# Mutations in a minibinder against a bacterial nucleotidyltransferase

The target was a nucleotidyltransferase family protein from Pseudomonadota, possibly a single domain of it, and the binder was a helical protein of 93 residues.

Target sequence: MKPSQVLQEQHDRIVAIMREHARLSNLRVFGSVARGEDTDASDIDFVVDPAPHTTLLDLAGLRLDLQGLFGPYRIKVDLATPRALPKRAREQILSEAKPV

Starting binder: MSEREDVKKIVEFLINQIQFNDKLYDPDDVDEVAEEIIDDIEEELKEIDSKEERKKLLKKLLKLVKQYEEEQKVGNEFIRLLADKLEKLRKDQ

In silico complex, binder last:
């Protein structure tokens, strides 16, 4: 099953997960999913906005929760903040990113 | 036990970040990307009171980064630079 299909089917669960991560907001997809080019072999790439004092543990927790939703479909979850994106690709990635 | 589980989660997340940034590799951007990852690690270290636990985290990260570099079969400037920056950070603890 493609990541884009799982994203759509699991939307309510993703919203519920985000409520449990108060320091993280504005979850978006980028890459092949955002461009409508994903396949059964594609990863799903997320970018999220951290509030002040967000820790690596906060980010790790969100990635693991999202991986729990996509793992049964054998889909790898990548999670980044805007700051963690390569500088040259950052503007393009953020401009193509689509809200979840 | 809880602290060990937290360390494992952080290490796994950082390996995911390294793999993700290796996928987006840009030779003109390598140093800045590596520095931003190191900055994130430094901020996390401020949340760890124990000097020994900080050293342990950095040692484990360095080991995994070196294992990742070896498994890729082709040297990658980003991964080598990240390993060097991690080693320096570990020594500065």
């Amino acid at each position: 099953m493609k990541p884009s299909q799982v994203l759509q089917e699991q939307h309510d669960r993703i919203v519920a997960i985000m409520r449990e991560h108060a320091r993280l907001s504005n979850l978006r997809v980028f890459g092949s999913v955002a461009r409508g080019e994903d396949t059964d072999a594609s990863d799903i790439d997320f970018v999220v906005d951290p509030a002040p004092h967000t820790t690596l543990l906060d980010l790790a927790g969100l990635r693991l929760d999202l991986q729990g939703l996509f793992g049964p479909y054998r889909i790898k979850v990548d999670l980044a903040t805007p700051r963690a994106l390569p500088k040259r690709a950052r503007e393009q990635i953020l401009s193509e990113a689509k809200p979840v | 036990m809880s602290e060990r589980e937290d360390v494992k989660k952080i290490v796994e997340f950082l390996i995911n970040q390294i793999q993700f940034n290796d996928k987006l590799y840009d030779p003109d951007d390598v140093d800045e990307v590596a520095e931003e990852i190191i900055d994130d690690i430094e901020e996390e270290l401020k949340e760890i009171d124990s000097k020994e636990e900080r050293k342990k985290l950095l040692k484990k990260l360095l080991k995994l980064v070196k294992q990742y570099e070896e498994e890729q079969k082709v040297g990658n400037e980003f991964i080598r630079l990240l390993a060097d920056k991690l080693e320096k950070l570990r020594k500065d603890q």

The site on the target comprised a leucine-rich helix from Leu56 to Leu64, a strand around Asp78, and the stretch from Arg83 to Arg90. All structures and binding effects described here were computed, not measured. Each trial mutated the best design so far and was compared with it.

## Glutamate 36 to isoleucine

Glu36, in the binder's second helix, only grazed the target's Arg83 and Arg90. The mutation was computed to be favorable and was kept. Ile36 packed against target Arg83 and Ala84, suggesting that a compact hydrophobic group suited their nonpolar carbons.

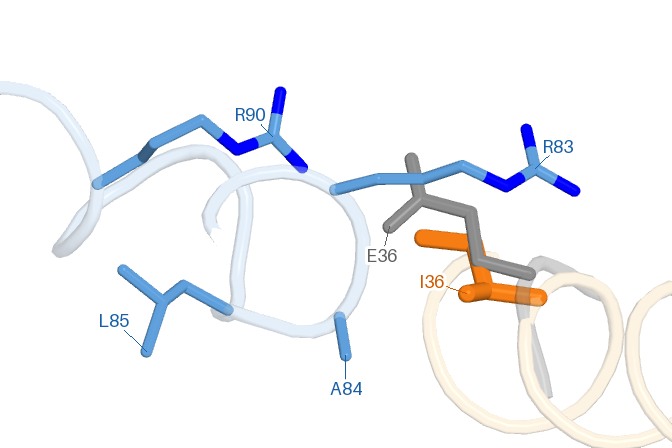
Glutamate 36 to isoleucine near target Arg83 and Ala84, with the old side chain gray, the new one orange and target residues blue. Each close-up shows one of several predicted models, with close polar atoms joined by dashes; a bond that most other predictions lack is treated as absent in the text.

## Asparagine 16 to tyrosine

From the binder's first helix, Asn16 lay against target Arg63 and hydrogen-bonded to Asp78 and the Val77 backbone. The predicted effect was strongly negative, and no reliable pose emerged. The ring was probably too bulky for this polar niche.

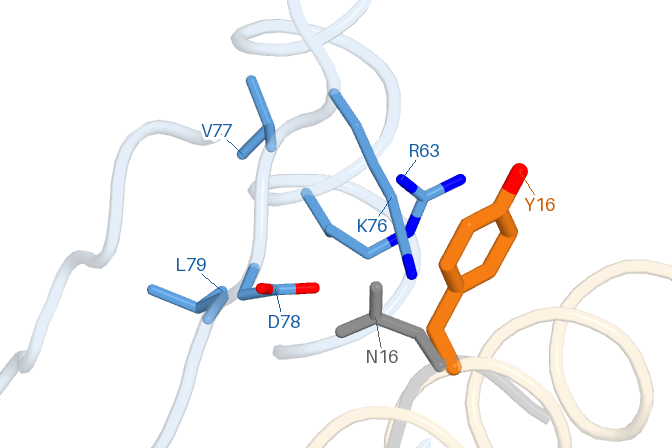
Asparagine 16 to tyrosine near target Arg63, Val77 and Asp78.

## Asparagine 16 to tyrosine and aspartate 40 to methionine

This trial paired the same mutation with one at binder Asp40, which touched target Leu56 and formed a salt bridge with Arg83. The calculation strongly disfavored the pair, again leaving the pose uncertain. Tyrosine alone had done likewise, so little was learned about methionine.

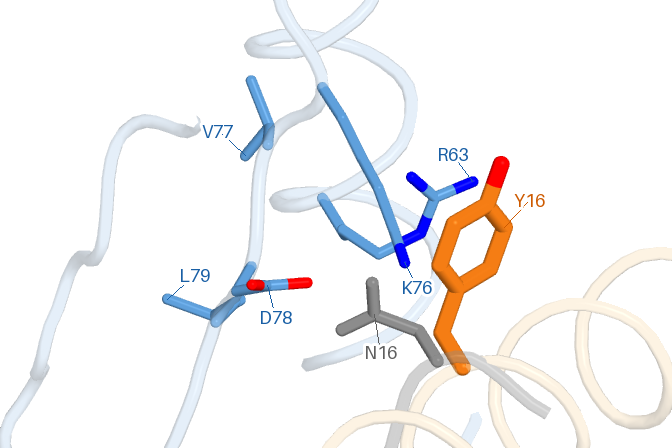
Asparagine 16 to tyrosine beside target residues Lys76 to Leu79.

## Lysine 23 to asparagine and aspartate 40 to valine

Binder Lys23 formed salt bridges with target Asp43 and Asp78, though close to the like-charged Lys76, while Asp40 paired with target Arg83. Replacing both was computed to be very unfavorable, with no dependable pose. Losing charge pairs at both positions may have been responsible.

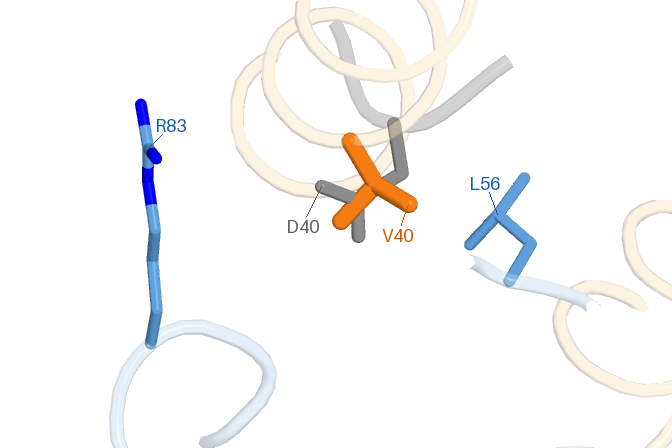
Aspartate 40 to valine near target Leu56 and Arg83.

## Aspartate 29 to glutamate, glutamate 32 to asparagine and glutamate 43 to asparagine

Asp29, in a binder loop, paired with target Arg88, Glu32 rested on target Lys87, and Glu43 had no lasting contact. The combination was favored by the calculation and carried forward. Glu29 packed against target Pro86 and Lys87 and hydrogen-bonded to the Lys87 and Arg88 backbones, while Asn32 and Asn43 made little or no contact. Glutamate's longer reach may have helped, but it was not tested alone.

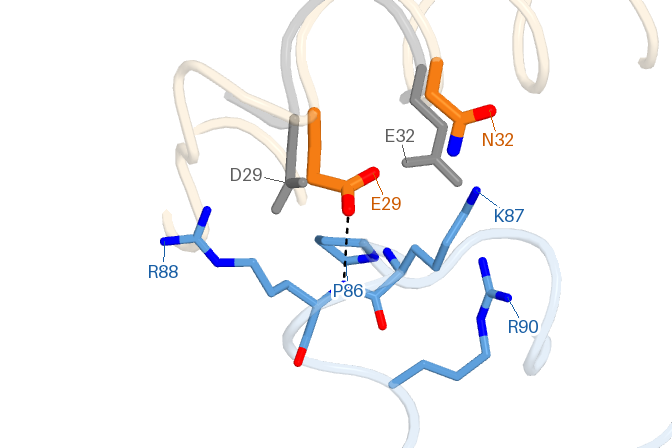
Aspartate 29 to glutamate and glutamate 32 to asparagine near target Pro86, Lys87 and Arg88.

## Aspartate 26 to serine

Asp26, in the same binder loop, formed a salt bridge with target Arg88. The predicted effect was negative. Ser26 hydrogen-bonded to the arginine, probably a weaker substitute for an opposite charge.

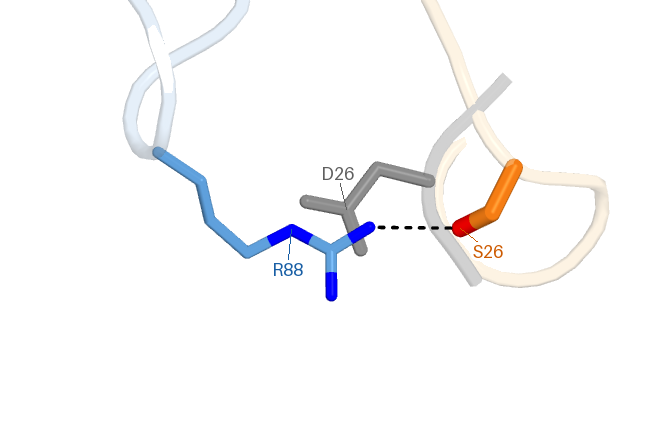
Aspartate 26 to serine beside target Arg88.

## Isoleucine 36 to tryptophan

Binder Ile36 rested against target Arg83. Tryptophan was disfavored by the calculation. It packed on Arg83 and Ala84, but binder Leu14 lost target Leu56 and binder Asp39 lost its salt bridge to Arg83, suggesting that the large ring disturbed the surrounding fit.

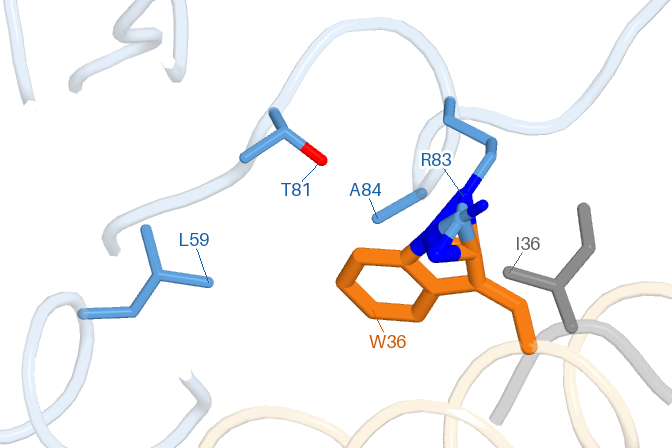
Isoleucine 36 to tryptophan near target Arg83 and Ala84.

## Aspartate 40 to asparagine

Binder Asp40 still touched target Leu56 and paired with Arg83. Neutralizing it was computed to be unfavorable. Asn40 retained Leu56, but apparently offered no additional packing to repay the lost salt bridge.

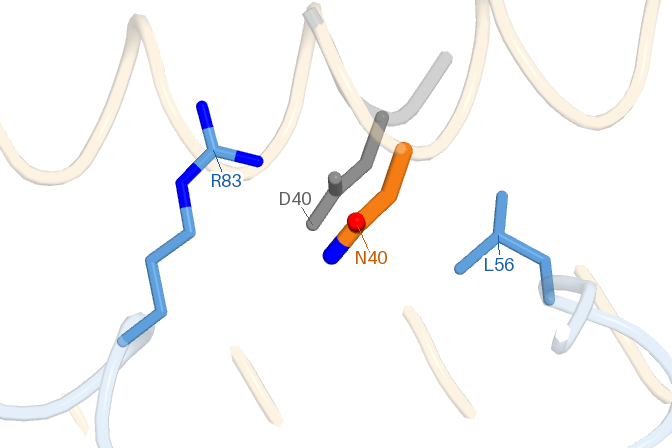
Aspartate 40 to asparagine near target Leu56 and Arg83.

## Isoleucine 36 to glutamate

This trial restored the binder's original residue where Ile36 packed on target Arg83. The predicted effect was negative. Although Glu36 now formed a salt bridge with Arg83, compact hydrophobic packing seemed to be worth more here.

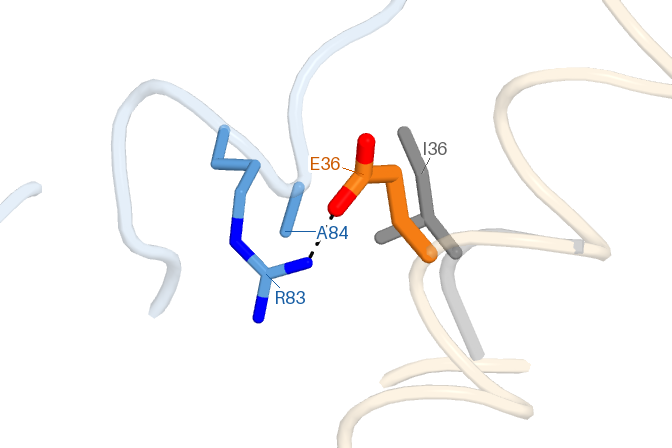
Isoleucine 36 to glutamate near target Arg83 and Ala84.

## Glutamate 44 to aspartate

Glu44, in the binder's second helix, touched target Leu56 and hydrogen-bonded to its backbone. The shorter acid was favored by the calculation and retained. Asp44 packed on target Thr55 and Leu56 and bonded to the backbones of both Leu56 and Leu57. It probably capped the start of the target helix, where backbone amides lack partners.

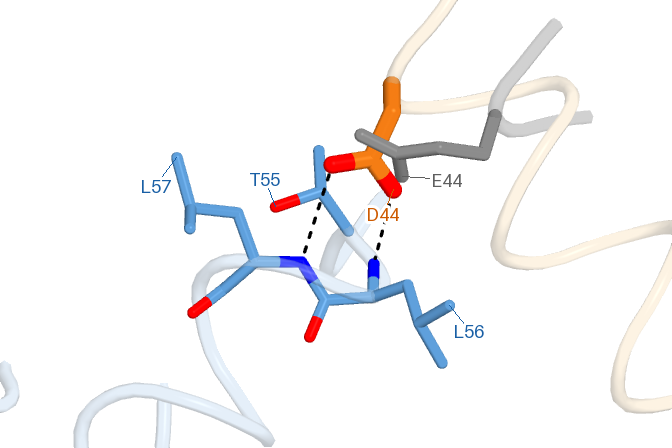
Glutamate 44 to aspartate near target Thr55, Leu56 and Leu57.

## Lysine 9 to isoleucine and phenylalanine 13 to valine

In the binder's first helix, Lys9 lay on target Leu57 and Leu64, and Phe13 nestled among Leu56, Leu59, Ala60, Arg63 and Leu79. The predicted effect was strongly negative. Ile9 added a contact with Ala60, but Val13 reached only Leu56 and Ala60. An underfilled pocket was the likely cause, although the mutations were not separated.

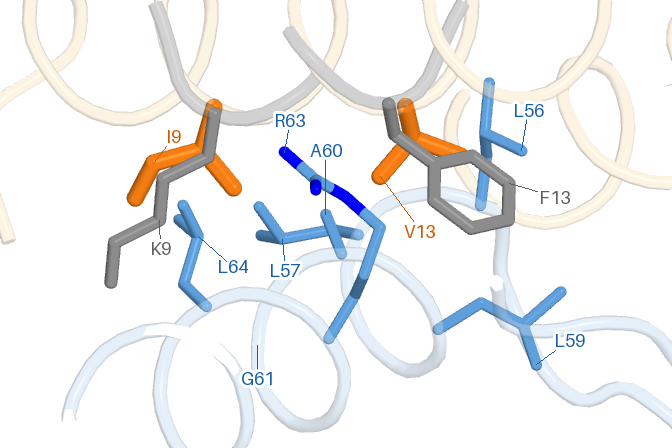
Lysine 9 to isoleucine and phenylalanine 13 to valine along target residues Leu56 to Leu64.

## Phenylalanine 13 to leucine, asparagine 16 to arginine and isoleucine 36 to glutamate

Binder Phe13 filled that pocket, Asn16 bonded to the target strand, and Ile36 covered target Arg83 and Ala84. Together the mutations were computed to be highly unfavorable, and the binder could not be placed reliably. Glu36 had already been disfavored alone; a smaller residue at 13 and a long cation near target Arg63 may have added to the cost.

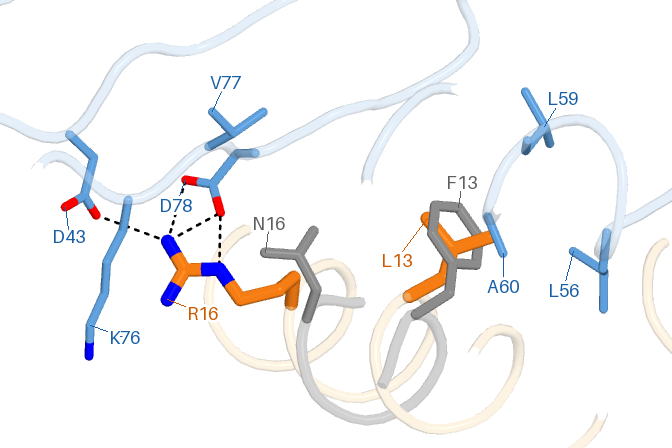
Phenylalanine 13 to leucine and asparagine 16 to arginine near target Leu56, Leu59 and Asp78.

## Phenylalanine 20 to glutamate, glutamate 29 to leucine and aspartate 40 to lysine

Binder Phe20 packed against target Phe30, Asp78, Ala80 and Leu85, Glu29 against Pro86 and Lys87, and Asp40 against Leu56, while also pairing with Arg83. The calculation strongly disfavored this set, and the pose changed. Leu29 now lay around target Leu56, Glu20 made a backbone hydrogen bond with Lys76, and Lys40 had no stable partner. Charging an aromatic anchor and reversing the charge facing Arg83 could each have upset the original arrangement.

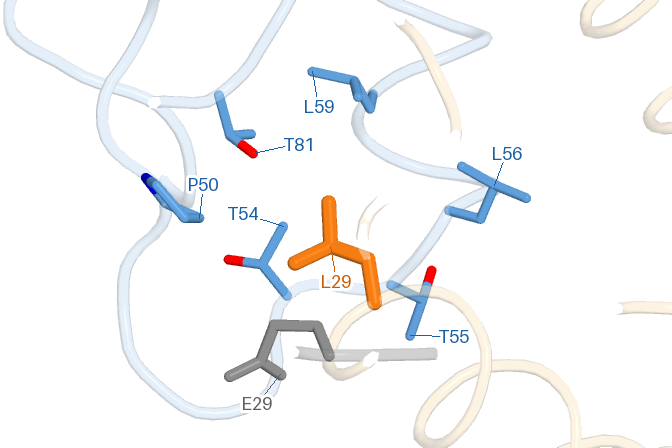
Glutamate 29 to leucine near target Thr55, Leu56 and Leu59, with the old binder laid onto the new pose.

## Aspartate 6 to lysine and aspartate 40 to methionine

Binder Asp6 touched target Leu57, while Asp40 met Leu56 through packing and a backbone hydrogen bond, and paired with Arg83. The predicted effect was strongly positive, and both mutations were kept. Lys6 still touched Leu57. Met40 gave up the salt bridge but held Leu56 and reached target Leu59 and Thr81, and binder Ile37 also met Leu56. This wider hydrophobic contact plausibly explained the gain, though Lys6 may have contributed.

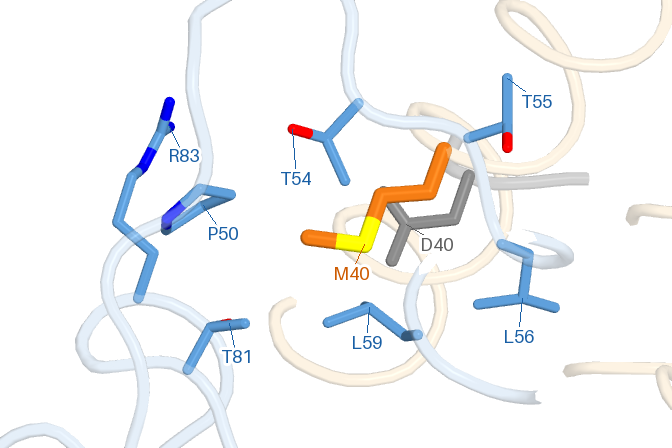
Aspartate 40 to methionine among target Leu56, Leu59, Thr81 and Arg83.

## Asparagine 16 to tyrosine, with methionine 40 present

Binder Asn16 still lay against target Arg63 and bonded to Asp78 and the Val77 backbone. Tyrosine was again computed to be very unfavorable. It kept Arg63 and bonded to the target's Leu79 backbone, but the original hydrogen bonds vanished. Binder Phe13 and Gln17 also lost Leu79, and Gln19 lost target Lys76, consistent with crowding by the ring.

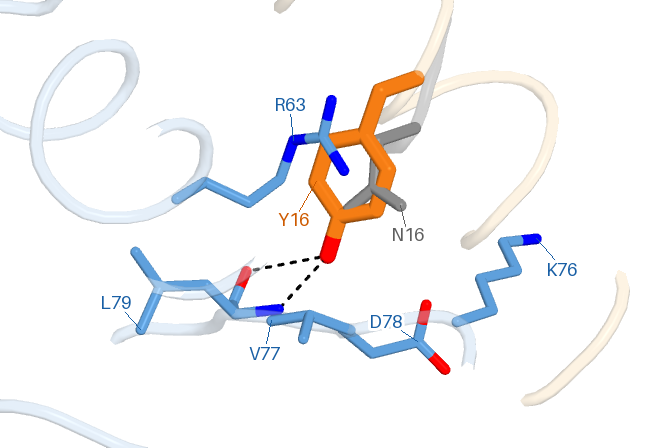
Asparagine 16 to tyrosine near target Arg63, Asp78 and Leu79.

## Leucine 86 to serine

Leu86, in the binder's fourth helix, had no persistent contact with the target. Serine was strongly disfavored by the calculation, and no trustworthy pose was found. Interface contacts did not explain this; the leucine may have supported the binder's own fold.

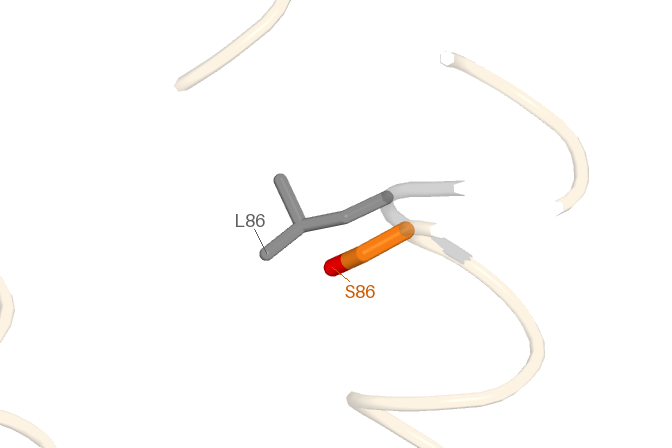
Leucine 86 to serine, with the variant laid onto the earlier pose and no target residue close enough to draw.

## Glutamate 3 to isoleucine

Glu3, early in the binder's first helix, made no regular contact with the target. The predicted effect was essentially neutral, and the mutation was not kept. Ile3 likewise found no partner, which probably explained the indifference.

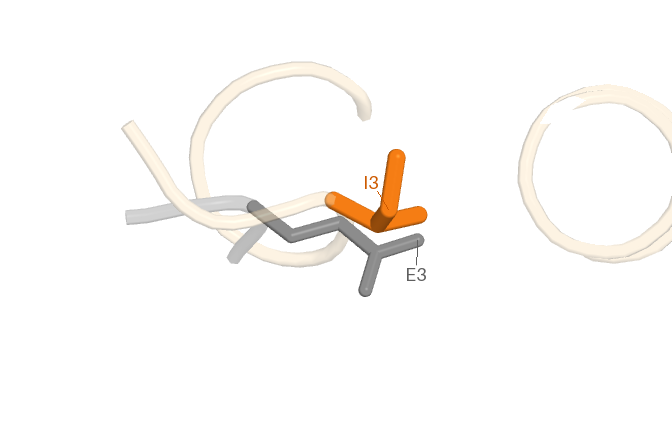
Glutamate 3 to isoleucine, with no target residue close enough to draw.

## Tyrosine 25 to leucine, glutamate 29 to aspartate and isoleucine 37 to serine

Binder Tyr25 had no steady partner on the target, Glu29 packed on Pro86 and Lys87, and Ile37 on Leu56. The combination was computed to be unfavorable. Leu25 remained unengaged, Asp29 kept Pro86 and bonded to the Lys87 backbone, and Ser37 scarcely reached Leu56. Binder Phe20 also lost target Ala80 and Leu85. Thinner hydrophobic packing was a likely cause, though no single mutation could be blamed.

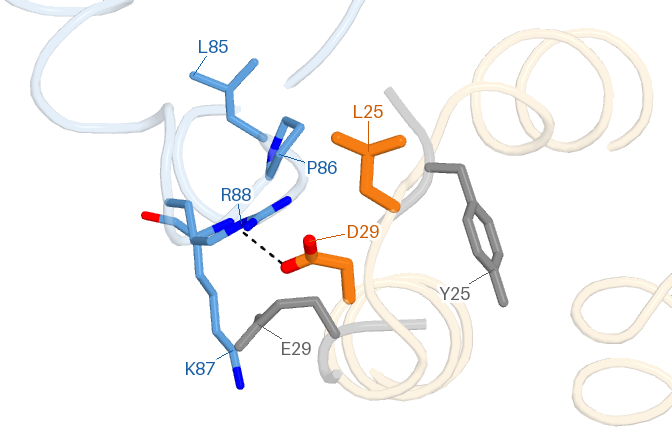
Tyrosine 25 to leucine and glutamate 29 to aspartate near target residues Leu85 to Arg88.

## Valine 33 to leucine

Val33, in the binder's second helix, sat against target Ala84. The calculation disfavored leucine. Leu33 kept that contact, but binder Phe20, Asp26 and Ile36 lost target Leu85, Pro86 and Ala84, respectively, as though the larger side chain held the surfaces apart.

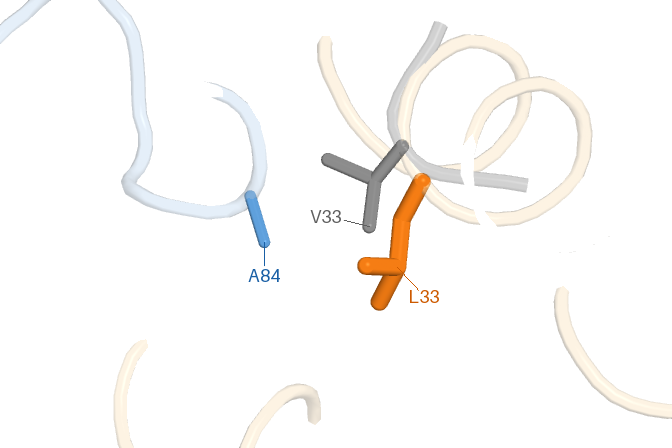
Valine 33 to leucine beside target Ala84.

## The resulting design and the target's preferences

The best design overall arose from aspartate 6 to lysine and aspartate 40 to methionine, added to the previously retained Glu29, Asn32, Ile36, Asn43 and Asp44. It was strongly favored over the starting binder by the calculation, and its interface was predicted with confidence.

Final binder: MSEREKVKKIVEFLINQIQFNDKLYDPDEVDNVAEIIIDMIENDLKEIDSKEERKKLLKKLLKLVKQYEEEQKVGNEFIRLLADKLEKLRKDQ

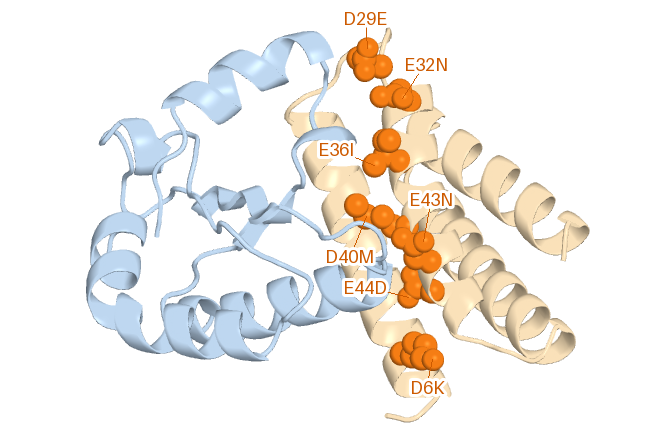
The final complex, with the target pale blue, the binder pale orange and side chains differing from the start as orange spheres.

The predictions favored hydrophobic cover around target Leu56 and Leu59, supplied by binder Phe13, Ile37 and Met40, and an aromatic Phe20 against target Phe30 and Leu85. These positions were changed to or from those residues only in combinations, so their individual shares remained uncertain. Near target Arg83 and Ala84, the preference was for compact, branched side chains, as in binder Val33 and Ile36.

Among the binder's polar residues, the predictions favored a small amide at 16 for the target strand, a short acid at 44 for the Leu56 and Leu57 backbones, and an acid at 26 for Arg88. Less directly, they supported Lys23 facing the target's aspartates and Glu29 beside Pro86 and Lys87. They argued against added bulk at binder positions 16, 33 and 36, against removing a salt bridge without gaining packing, and against a small polar residue in place of Leu86, even though it lay outside the interface.